# Side-chain swaps in a minibinder against a bacterial PHP domain-containing protein

A loop isoleucine is the landmark of this site on a bacterial PHP domain-containing protein: both helices of the 66-residue starting minibinder rest against it. Around it lie histidines, leucines, tyrosines and several acidic side chains.

Target sequence: MGLKLDLHTHCYEATLSTDVDAIKKIVNAVKARNLDGVAITEHIDKDYGYRVKEIVEEHFDNAILIIPGQEMNTDLLHVQVVELYISDNTIFRFVAHPYHVTDFSRYVAAHADELHGVEIENFQHRWEMNQIDKHRIQAIAVEHGLMLLTNSDAHSLDDIGRYYNEVDLEELYMRIAQKRCQDTSNER

Starting binder: QYSEKEKLEIIIAELIEALLIAEEMLKELIKNGDGKGNKEILRELFKIYHGLQFIIRELFRELKQQ

This is the structural model for those sequences.
């Protein structure tokens, strides 16, 4: 069954707080968008998403799904990757807002075995994303088995869920497993 | 002496170092994390961090055109 998920948010930047009251505002913003959940993908603090998940479990009866994560700079510096920590050893990785299609292509060619998705739409950077050749992004995604994603990249509570996906966790796991199976074959 | 490409490479390297320093400062402030006295500093450092990322991105674009 598909879930309505915004998989790219910076909720710490939106609240600057770990308090239950601040996290209630995140829960309310997610519900106001009729989302099933969000991923919390801070640039700096990879632990904030885990803190929010814990508080939602303890204080809000798991009212929404929280996926901890992080947005990271890569060796190419202007190519960024989001990591979603689905479970202890299960990480879903996608390339965020690939403004430079050539550098996206180079990064994917070098790292395909550890990548599972790519952002084709990003609300925060929609102007830049509307200037690129999305057919090339889609072709590269098909070639390398990358899921196409649409996310907000929210830095404020109001922007949570402005873009989102209809997916479920099983698809995220399946994309990860597909690459693990492929990686094992290459080692032989 | 220094080509335009070399000048861009030098500037990019200096800005990356500044980005890493801003990142470390943000890590320290978040880690000390009661948030009460630090919110205004956090807001300004995030602005600097995002501004550095933007400038670095634009200079890489210029470098690719060289």
């Amino acid at each position: 069954m598909g879930l309505k998920l915004d998989l790219h948010t910076h909720c710490y930047e939106a609240t600057l707080s770990t308090d239950v009251d601040a996290i209630k505002k995140i829960v309310n913003a997610v519900k106001a968008r009729n989302l099933d959940g969000v991923a919390i993908t801070e640039h700096i603090d990879k632990d904030y998403g885990y803190r929010v998940k814990e508080i939602v479990e303890e204080h809000f009866d798991n009212a929404i799904l929280i996926i901890p994560g992080q947005e990271m700079n890569t060796d190419l510096l202007h190519v960024q990757v989001v990591e979603l920590y689905i479970s202890d050893n299960t990480i879903f990785r996608f390339v965020a807002h690939p403004y430079h299609v050539t550098d996206f292509s180079r990064y994917v060619a070098a790292h395909a075995d550890e990548l599972h998705g790519v952002e084709i739409e990003n609300f925060q950077h929609r102007w830049e994303m509307n200037q690129i050749d999305k057919h090339r992004i889609q072709a590269i995604a098909v070639e390398h088995g990358l899921m196409l994603l649409t996310n907000s990249d929210a830095h404020s509570l109001d922007d949570i869920g402005r873009y989102y996906n209809e997916v479920d966790l099983e698809e995220l796991y399946m994309r990860i497993a597909q690459k693990r199976c492929q990686d094992t074959s290459n080692e032989r | 002496q220094y080509s335009e490409k070399e000048k861009l490479e030098i500037i990019i390297a200096e800005l990356i170092e500044a980005l890493l320093i801003a990142e470390e400062m943000l890590k320290e402030l978040i880690k000390n994390g009661d948030g009460k006295g630090n919110k205004e500093i956090l807001r300004e450092l995030f602005k600097i961090y995002h501004g550095l990322q933007f400038i670095i991105r634009e200079l890489f674009r210029e470098l690719k055109q060289q």

All structures and outcomes here are computed, not measured. Each trial alters the reference, meaning the best design so far, and its swaps are kept only if it becomes the new reference. Swapped residues always belong to the binder.

## E23I, L26K and Q53L

E23 and L26 lie against target I44, while Q53 hydrogen-bonds to target N73. With these swaps, predicted affinity decreases sharply, and the binder has no reliable placement. A lysine beside hydrophobic I44 may be costly, but its effect is not isolated.

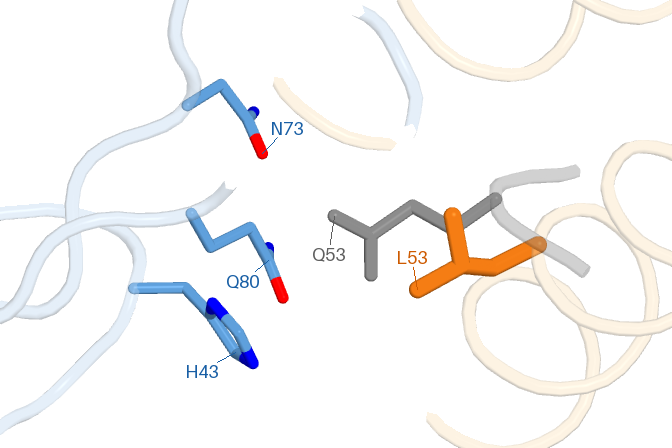
Q53L near target H43, N73 and Q80, with the old side chain gray, the new one orange and target residues blue. Each close-up shows one of several predicted models, with close polar atoms joined by dashes; the description keeps to bonds found in a majority of the models.

## I30Q, K39R and F46W

I30 touches target Y12, I44 and D45, K39 touches target L16, and F46 sits among target Y12, E13 and L16. The variant comes out far behind in the prediction, with its position uncertain. Glutamine may be too polar for this patch, or tryptophan too bulky.

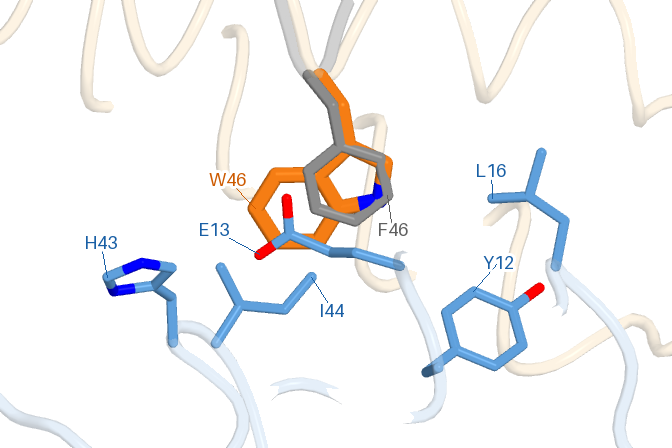
F46W among target Y12, E13, L16, H43 and I44.

## L26F and F60N

L26 meets target I44, and F60 covers target L77 and H78. Predicted binding is weaker after the swaps. F26 still reaches I44, and N60 hydrogen-bonds to H78 but leaves L77. Binder I30 and Q53 also lose target D45 and N73, respectively. The new hydrogen bond apparently cannot offset these losses.

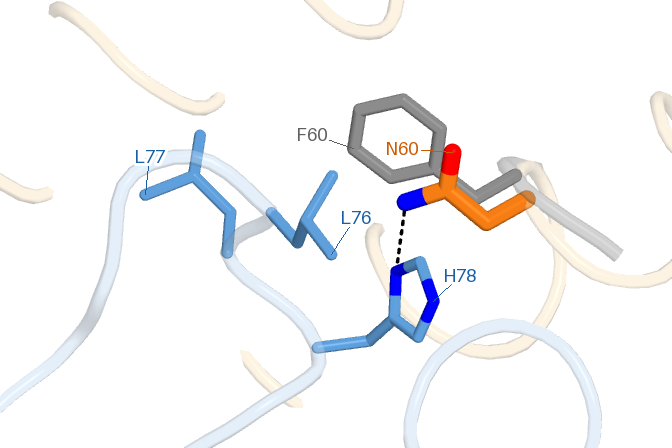
F60N beside target L76, L77 and H78.

## K27D and Y49H

K27 leans on target I44, and Y49 on target H43 and I44. By the model, this variant is less likely to bind. D27 keeps its contact, but H49 reaches only H43. Target N73 changes hydrogen-bond partner from binder Q53 to E23, and binder H50 gains target H155. The smaller, more polar ring may cover I44 too poorly.

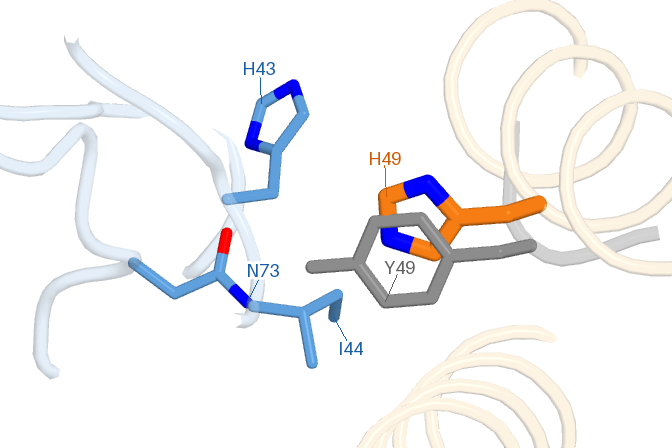
Y49H near target H43, I44 and N73.

## I16L, F46L and R61F

I16 contacts target L77, F46 spans target Y12, E13 and L16, and R61 lies along target H100. Predicted binding becomes much weaker. Binder L16 only grazes L77, L46 retains just E13, and F61 finds no lasting partner. Binder L42 gains target Y12, while binder R57 loses target Y99. Thinner packing at several places is a plausible cause.

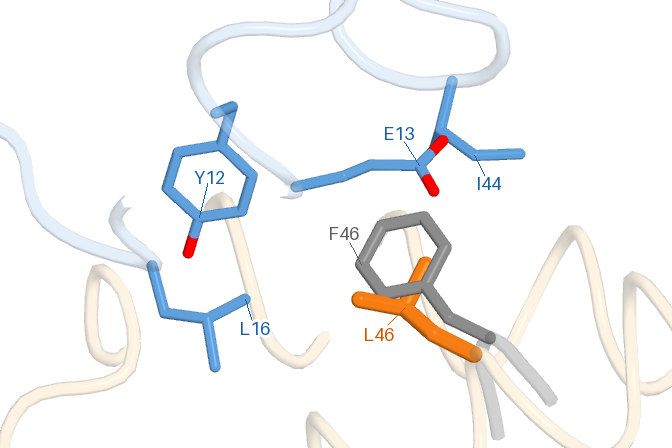
F46L with target Y12, E13, L16 and I44.

## H50T, F60T and R61T

H50 hydrogen-bonds to target E13, F60 rests on target L77 and H78, and R61 meets target H100. A large decrease in predicted affinity follows. T50 scarcely reaches E13, and T60 keeps only H78. T61 retains H100, and both T61 and binder R57 gain hydrogen bonds to H78, the latter through backbone. Threonine is probably too short to replace the lost contacts.

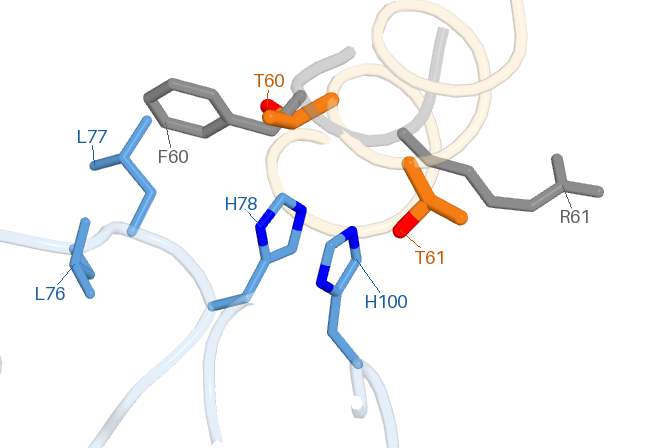
F60T and R61T beside target L76, L77, H78 and H100.

## F46M, Y49F and K64E

F46 contacts target Y12, E13 and L16, and Y49 contacts target H43 and I44. K64 forms a salt bridge with target D103, near the like-charged target R106. This combination comes out behind in the prediction. M46 keeps only E13, F49 only H43, and E64 moves against target H100, while binder I56 gains target L77. Reduced packing or the missing salt bridge could be responsible.

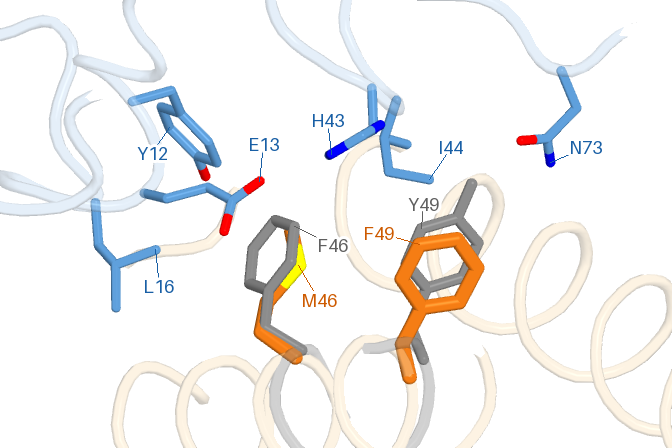
F46M and Y49F among target Y12, E13, L16, H43 and I44.

## L42Y and F46W

L42 brushes target Y12 and L16, which F46 contacts along with target E13. The model makes this variant far less likely to bind and cannot place it with confidence. Both trials containing F46W end this way, suggesting crowding, although neither tests tryptophan alone.

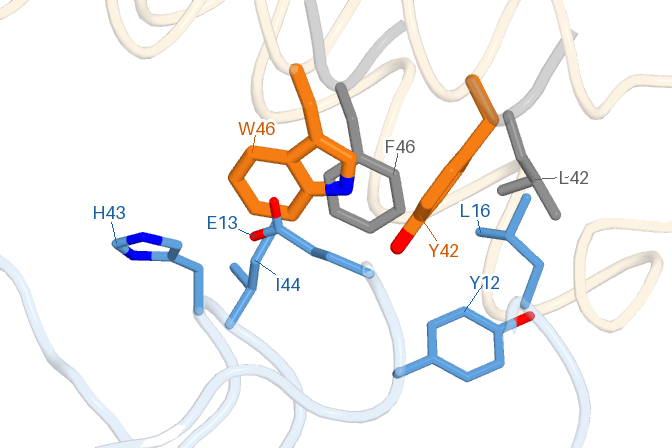
F46W and L42Y with target Y12, E13, L16, H43 and I44.

## I16V, L26F and L42V

I16 touches target L77, L26 touches target I44, and L42 skims target Y12 and L16. Predicted affinity decreases steeply, leaving no dependable arrangement to inspect. L26F kept its I44 contact in an earlier trial, so the shorter valines, or the combination, may be disturbing the fit.

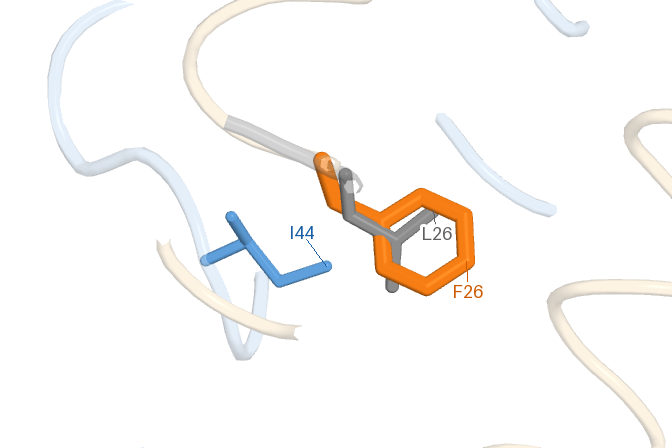
L26F beside target I44.

## D34G and G37K

Neither D34 nor G37, both in the binder's loop, makes a persistent target contact. Predicted binding is essentially unchanged, and the starting design remains the reference. G34 lightly touches target Y12 and K37 stays free, so the loop seems to contribute little here.

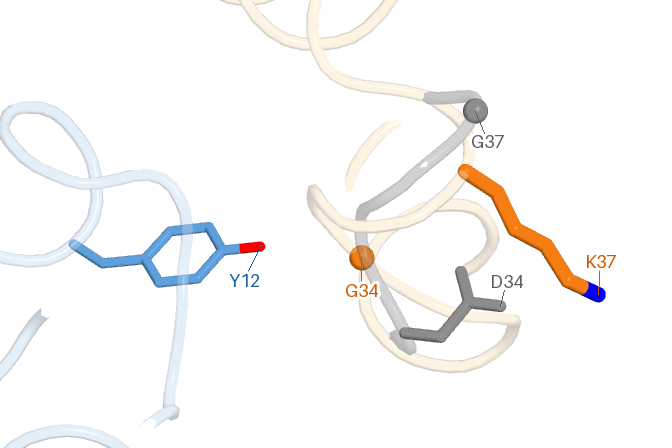
D34G and G37K near target Y12, with the old binder superimposed on the new pose.

## F46Y and R57L

F46 nestles against target Y12, E13 and L16, and R57 against target H78 and Y99. The variant comes out about level in the prediction and is not kept. Y46 preserves the ring's contacts and adds target I44, while L57 meets target L77 and H78. Binder I16 loses L77, and binder F60 loses H78. Tyrosine appears tolerable at position 46, though gains and losses may be cancelling.

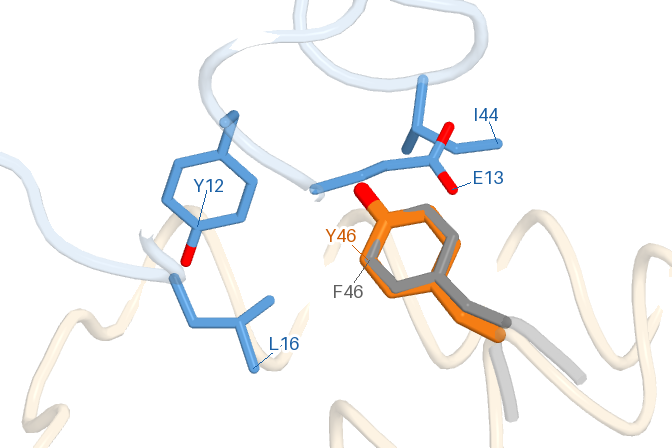
F46Y among target Y12, E13, L16 and I44.

## K39E and Q53M

K39 lies against target L16, and Q53 hydrogen-bonds to target N73. Predicted affinity increases, and this design becomes the reference. E39 keeps the L16 contact, while M53 only skims target N73, L77 and Q80. Binder D34 now makes a backbone hydrogen bond to target Y12 and touches target T18, despite approaching the like-charged target D45. The swapped residues' own contacts do not explain the gain, which may come from the newly engaged loop.

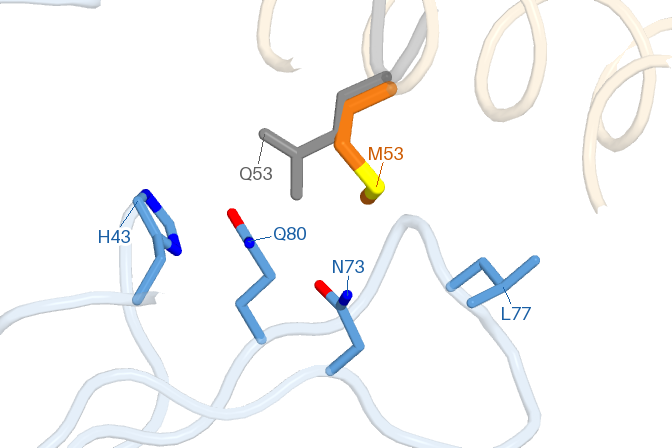
Q53M near target H43, N73, L77 and Q80.

## L42F and R43D

L42 has only glancing contact with target Y12 and L16. R43 rests on that leucine and hydrogen-bonds to the backbone of target E13. Against the new reference, predicted binding is far weaker. F42 settles onto Y12 and L16, but D43 loses the hydrogen bond and hardly reaches L16. Binder K36 gains a backbone hydrogen bond with target L16, while binder D34 leaves target Y12, T18 and D45. Aspartate's side chain cannot donate a hydrogen bond as arginine's does, and the added ring may displace the loop.

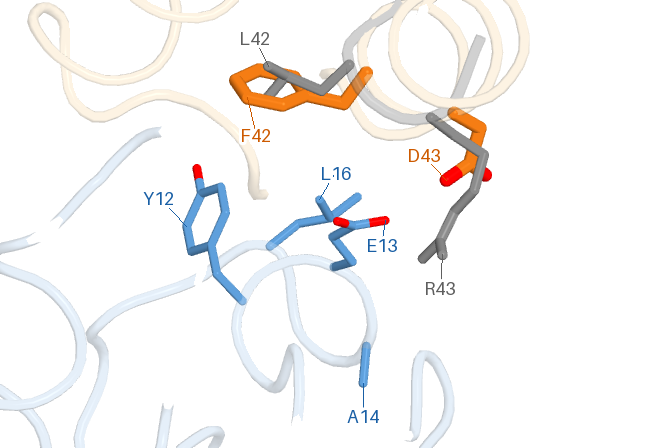
L42F and R43D beside target Y12, E13, A14 and L16.

## D34G, Y49F and F60Y

D34 hydrogen-bonds to target Y12 and T18 and forms a salt bridge with target R51, but sits near acidic target D45. Y49 contacts target H43 and I44, and F60 contacts target L77 and H78. The variant comes out ahead in the prediction and replaces the reference. G34 keeps only the backbone bond to Y12, F49 holds both its partners, and Y60 retains H78. Relief of repulsion from D45 may help now that the loop is engaged, which would fit the earlier neutral trial containing D34G. No single swap can be credited, however.

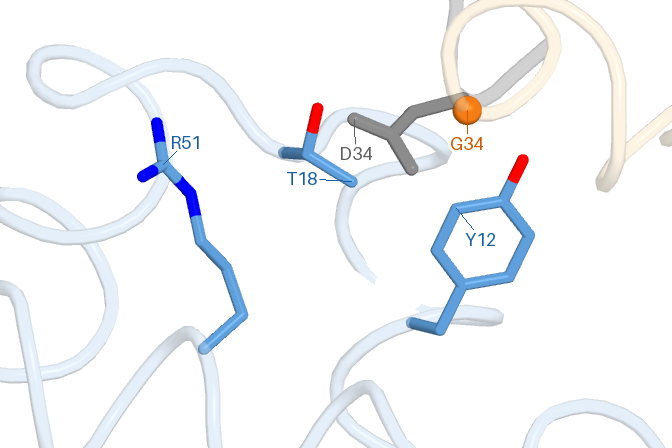
D34G near target Y12, T18 and R51.

## L19A and F54S

L19 just reaches target N73, and F54 just reaches target E128. With both shortened, the design is less likely to bind, by the model. Neither new residue holds a target contact, and binder F49 loses target I44. The larger side chains may support the interface indirectly.

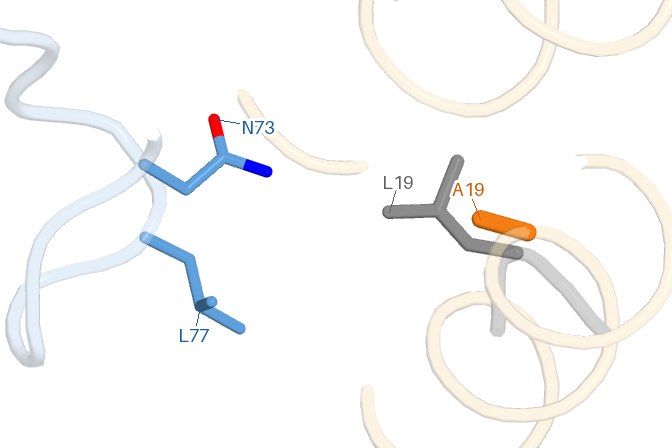
L19A near target N73 and L77.

## The design carrying D34G, K39E, Y49F, Q53M and F60Y

The best design overall combines these five swaps, and its predicted binding is much stronger than that of the starting binder.

Final binder: QYSEKEKLEIIIAELIEALLIAEEMLKELIKNGGGKGNEEILRELFKIFHGLMFIIRELYRELKQQ

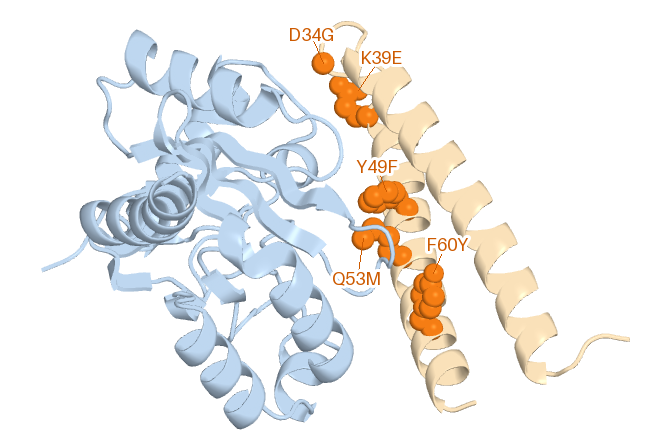
The whole final complex, with the target pale blue, the binder pale orange and side chains that differ from the start as orange spheres.

In this confidently modelled interface, binder E23, L26, K27, I30, F46 and F49 surround target I44. The predictions favor nonpolar side chains at binder positions 26 and 30 and a phenylalanine-sized ring at 46 and 49, with the ring at 46 also covering target Y12, E13 and L16. They also favor a binder loop whose position 34 makes a backbone hydrogen bond to target Y12, together with binder E39 against target L16 and binder M53, which now meets target H43.

Elsewhere, the favored binder side chains have reach. Histidine at 50 hydrogen-bonds to target E13, arginines at 43 and 61 meet target L16 and H100, an aromatic ring at 60 covers target H78, and lysine at 64 pairs with target D103. The predictions disfavor designs with tryptophan or a non-aromatic residue at 46, aspartate at 43, short polar residues at 60, or trimmed side chains at 19 and 54. Because every trial combines swaps, each single-position preference remains an inference.